A histidine sits in a loop of the target nucleotidyltransferase, next to a lysine and a serine, at a site that also offers hydrophobic patches and several aspartates. The binder is a 63-residue minibinder whose two helices lie across this surface.

Target sequence: MKLSKEDIQKIKTVLELSPVDKAYIFGSYARGDADMDSDIDILLELDYSQHIGLAFVKIKNDLEDILKKPVDLLTEKSISKHISSFIKSDKKLIYER

Starting binder: MSYRELKRIRRPFKRAADRQIDYNIRLNAGDPEGLEAAYDRAEDIYAAAAKAFDDRVDELERQ

Predicted starting complex, target first:
Amino acid sequence: MKLSKEDIQKIKTVLELSPVDKAYIFGSYARGDADMDSDIDILLELDYSQHIGLAFVKIKNDLEDILKKPVDLLTEKSISKHISSFIKSDKKLIYER
Amino acid sequence: MSYRELKRIRRPFKRAADRQIDYNIRLNAGDPEGLEAAYDRAEDIYAAAAKAFDDRVDELERQ
């Protein structure tokens, strides 16, 4: 299972209102092997030249609302060293400001 | 360790971070300055959860 073109457009709509430079999907949805219980894994590159404030929490909530699925939202600050190599291997750019 | 297994181990750390962030926001309802601080802290809370998860995986791989 992978994200539809409609799902990707929904993500872009949320992100273009936000202080986000780039966004990637990774994990099972990026590889195309997601199942019905899989979270949507998203990595954001935030524009820290702006005050982020509530934007991170709001982005997560808005994405879950519009996608109707759990979203696992990461930034470079929250990347685990054990997950980092998997992200590097399978990430796909889906949004660039 | 597989990506699927790592995600399973990570889930309680992520859920704990989500609950802490929600608690901090609710605690500061009606206090604009406190709410701003709670939102600003969210990324640091997720960073701490990632470190706790890394420490747990390091421990498991040592066994």

All structures and binding outcomes described here are computed, and only experiments could confirm them.

The histidine, H82, and its neighbours S80 and K81 meet the end of the binder's second helix, which also covers target F56 and V57. The first helix faces target F86, D41 and D72. Each mutant is made from the best design so far and compared with it.

The first mutant is Y3F, in the first helix, where the tyrosine rests against target G27 and F86 and hydrogen-bonds to D41. In terms of predicted binding, it is neither a gain nor a loss. Phenylalanine gives up the hydrogen bond but adds packing with target F26 and I83, and these effects may cancel. The starting design stays.

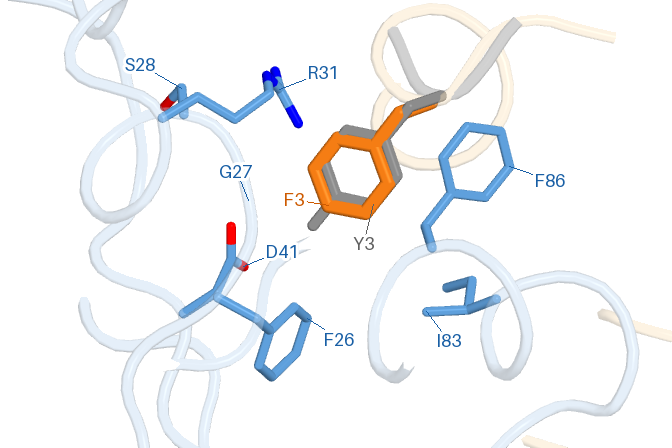
Y3F, with the old side chain in gray, the new one in orange, and target residues including F26, D41, I83 and F86 in blue. Each close-up shows one of several predicted models, with close polar atoms joined by dashes; the text counts only contacts that most of the models share.

Y3F/R10Q/E61L repeats that mutation while replacing R10, which forms a salt bridge with target D72, and E61, which grazes H82. This variant is predicted to gain affinity. F3 packs as before, Q10 lightly touches target D72 and I83, and L61 remains peripheral. Binder K14 now pairs with D72, perhaps compensating for the arginine. No single mutation can be credited, and all three are carried forward.

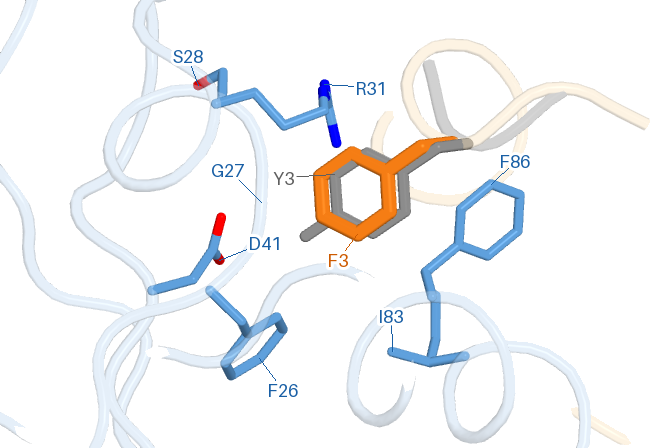
Y3F among target F26, G27, D41, I83 and F86.

E36T changes a second-helix glutamate that only brushes target H51. Taken alone, it is expected to bind about as tightly as the best design so far. Threonine makes equally faint contact, and the mutation is not kept.

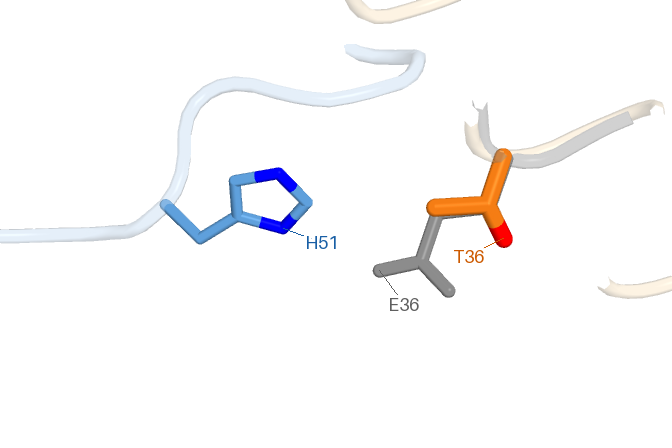
E36T beside target H51.

F3L/Y39F/D58I alters three contacts: F3 with target F26, G27, I83 and F86; Y39 with L54 and V57; and D58, which forms a salt bridge with K81 and a hydrogen bond with H82. Modelling suggests that the combination severely hinders recognition. L3 retains only I83 and F86, I58 loses both polar bonds, and binder R4 parts from target D35, although F39 keeps its packing and adds G53. The losses at positions 3 and 58 are plausible causes, but cannot be separated.

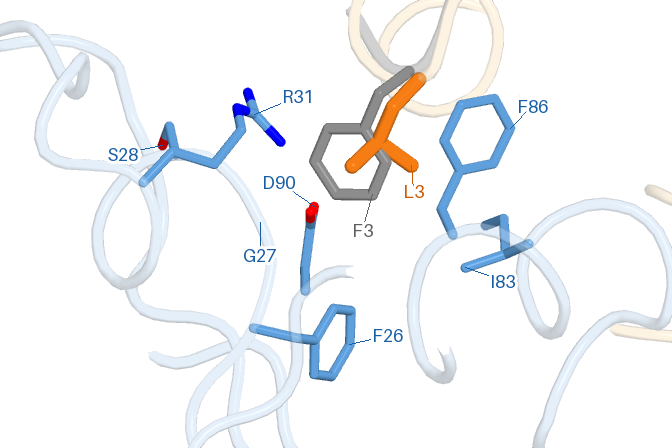
F3L with target F26, G27, I83 and F86.

D54L replaces a second-helix aspartate that nestles against target S80, K81 and H82, hydrogen-bonding to S80 and the K81 backbone. For computed binding, it is a large step backward. The binder can no longer be placed reliably on the target. Leucine is similar in size but its side chain cannot accept hydrogen bonds, so a polar anchor has probably been lost.

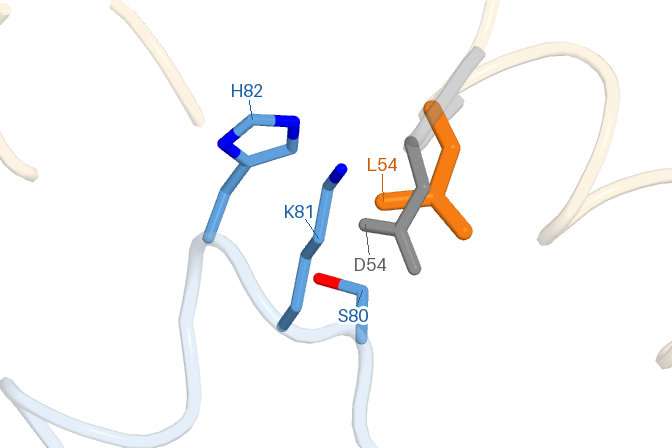
D54L at target S80, K81 and H82.

In E36D/Y46K/F53L, the original glutamate skims target H51, Y46 lies on F56, and F53 packs against S80 and I83. The variant loses affinity in the prediction. D36 gains a hydrogen bond to H51, but K46 scarcely reaches F56 and L53 holds only I83. Binder F3 also loses I83, while A50 shifts from target S78 to S80. The loss of broad aromatic surfaces may outweigh the new bond.

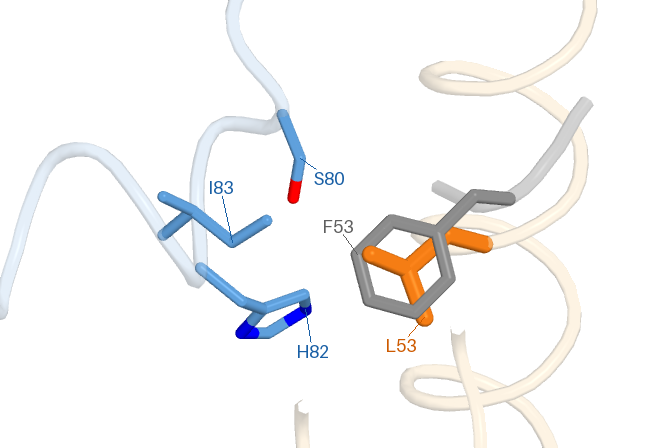
F53L near target S80, H82 and I83.

S2L/F3R/A50V changes a serine at the fringe of target F86, the ring lying among F26, G27, I83 and F86, and an alanine against S78. The mutant is expected to bind less tightly than the best design so far. L2 finds no lasting contact, and V50 touches S78 and S80. R3 keeps F86 and pairs with target D90, but approaches the positive R31, while binder R4 and K7 lose their salt bridges to D35 and D72. A charge in this hydrophobic patch is a likely, though unisolated, cause.

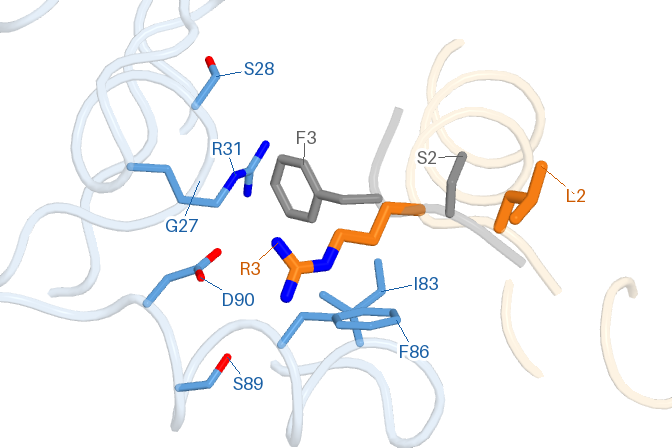
F3R and S2L with target R31, I83, F86 and D90.

E43Y replaces a second-helix glutamate that hydrogen-bonds to target Y48 and T75 and lies against Y48, F56 and K77. The model suggests that it impairs recognition. Tyrosine preserves both hydrogen bonds, but its packing moves to I52, T75 and K77. The altered fit, or the missing negative charge beside K77, may explain the decline.

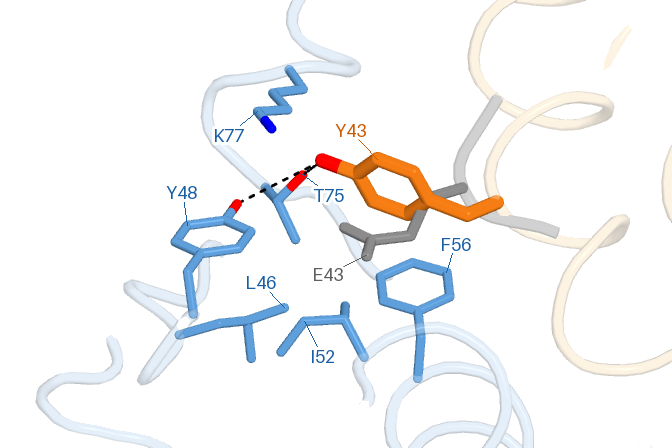
E43Y among target Y48, I52, F56, T75 and K77.

R4H removes a first-helix arginine that pairs with target D35. Predicted binding is neither better nor worse. Histidine has no stable partner, which suggests that this salt bridge contributes little, as is common where water competes for the charges. R4 is retained.

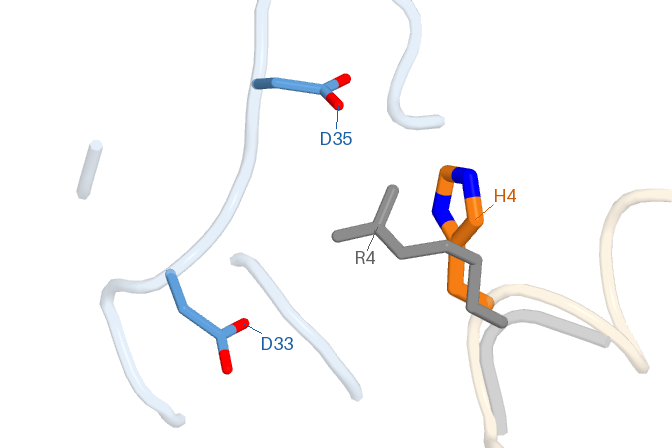
R4H near target D33 and D35.

E36S shortens the glutamate at the edge of target H51. The variant keeps its computed affinity but is not adopted. Serine, like threonine, hardly meets the histidine, so the position seems to ask little of its side chain.

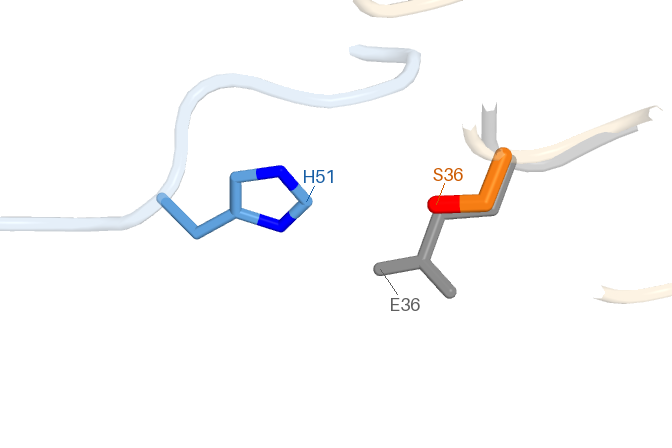
E36S beside target H51.

M1L changes the binder's first residue, which makes glancing contact with target F86. On its own, it is predicted to bind about as tightly as the best design so far. Leucine is just as marginal at this chain end, and methionine stays.

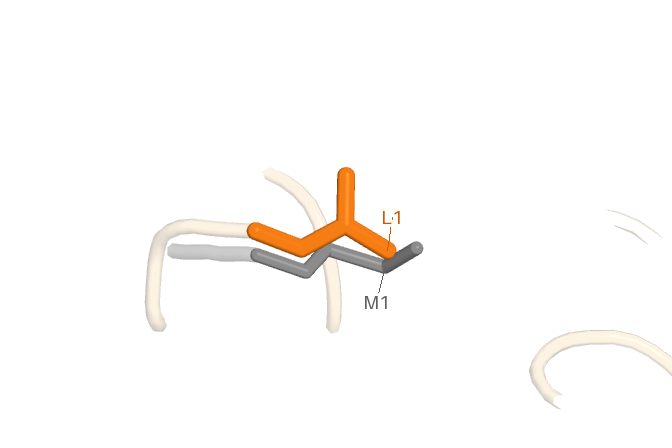
M1L, with no target residue near enough to be drawn.

L61Q places a polar residue near the binder's other end, where leucine brushes target H82. Modelling indicates no real effect on recognition. Glutamine touches H82 just as lightly, implying that hydrophobicity matters little here. L61 remains.

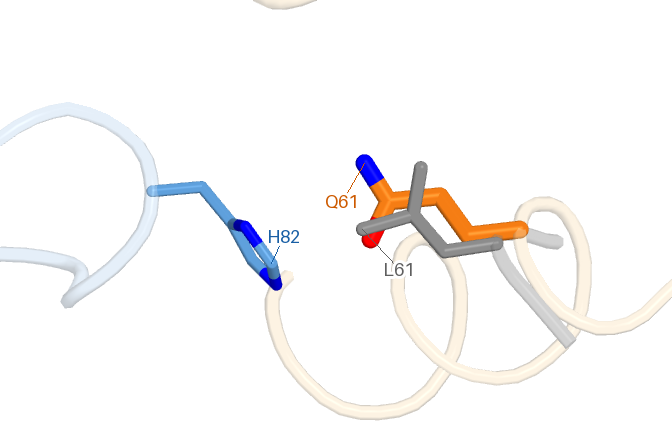
L61Q beside target H82.

R11Y/Y39W/D54R replaces an arginine just within reach of target D37, the tyrosine on L54 and V57, and the aspartate bonded to S80 and K81. In predicted binding, it falls far behind the best design so far. No dependable arrangement of the complex emerges, so new contacts cannot be assigned. The resemblance to D54L points to position 54, although the other mutations may contribute.

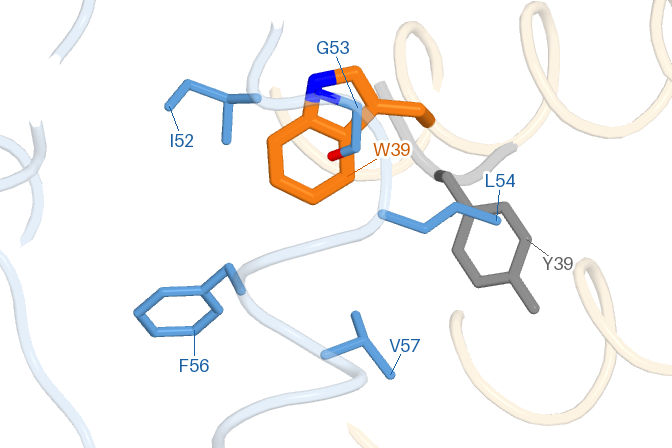
Y39W with target G53, L54, F56 and V57.

F3Y/Q10D/N24D changes the ring packed by target F26 and F86, a glutamine grazing D72 and I83, and an asparagine with no persistent target contact. The variant is computed to keep its affinity. Y3 regains the hydrogen bond to D41 but loses F26, D10 sits near the like-charged D72, and D24 stays out of the interface. Any repulsion appears small or offset, and none of these mutations is kept.

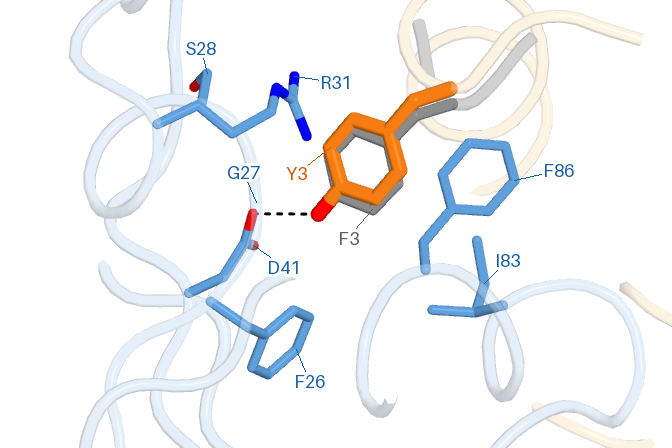
F3Y among target F26, G27, D41, I83 and F86.

D54A trims the aspartate that bonds to target S80 and the K81 backbone down to a methyl side chain. Taken alone, it is predicted to bind far less tightly. A54 makes a backbone hydrogen bond to H82, and binder A47 meets target K77, but the carboxylate's bonds are gone. Since alanine is too small to crowd the loop, their loss is the likeliest explanation shared by all the position 54 variants.

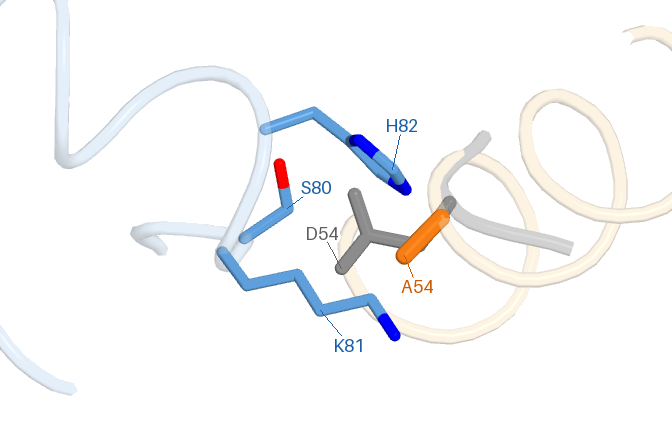
D54A at target S80, K81 and H82.

A42V enlarges a second-helix alanine that only just reaches target V57. The model suggests that it enhances recognition. Valine packs against both F56 and V57, and its extra methyl groups probably fill space over this hydrophobic patch. The mutation is kept.

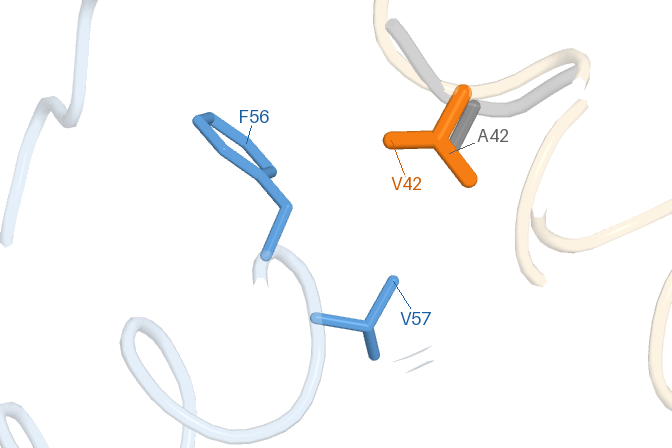
A42V against target F56 and V57.

The best design overall is therefore Y3F/R10Q/A42V/E61L, which is predicted to bind far better than the starting binder and has a confidently modelled interface.

Final binder: MSFRELKRIQRPFKRAADRQIDYNIRLNAGDPEGLEAAYDRVEDIYAAAAKAFDDRVDELLRQ

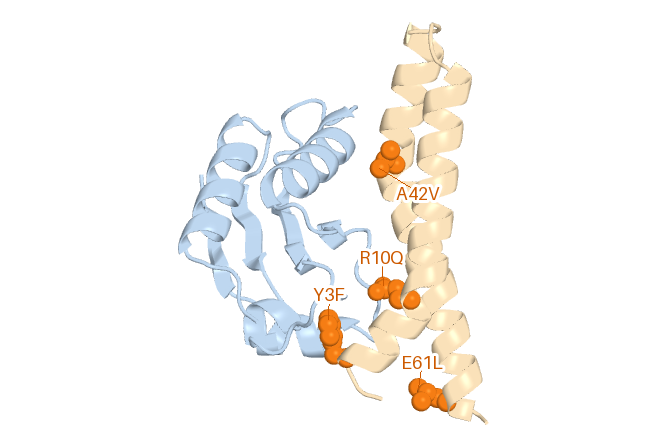
The final complex, with the target in pale blue, the binder in pale orange, and side chains that differ from the start as orange spheres.

The predictions most clearly favor an aspartate at binder position 54, hydrogen-bonded to target S80 and the K81 backbone. They also favor glutamate at 43, facing Y48, T75 and K77, and the compact hydrophobic valine at 42, against F56 and V57. Position 3 accepts phenylalanine or tyrosine beside target F86. The case for aromatic rings at 46 and 53 and aspartate at 58 is less direct because it rests on combined mutations, while lysines 7 and 14, which pair with the target's aspartates, are untested. Positions 1, 4, 36 and 61 tolerate the single changes tried. The modelled outcomes argue against replacing D54 and, more tentatively, against putting leucine or arginine at position 3 or stripping aromatic packing from the second helix.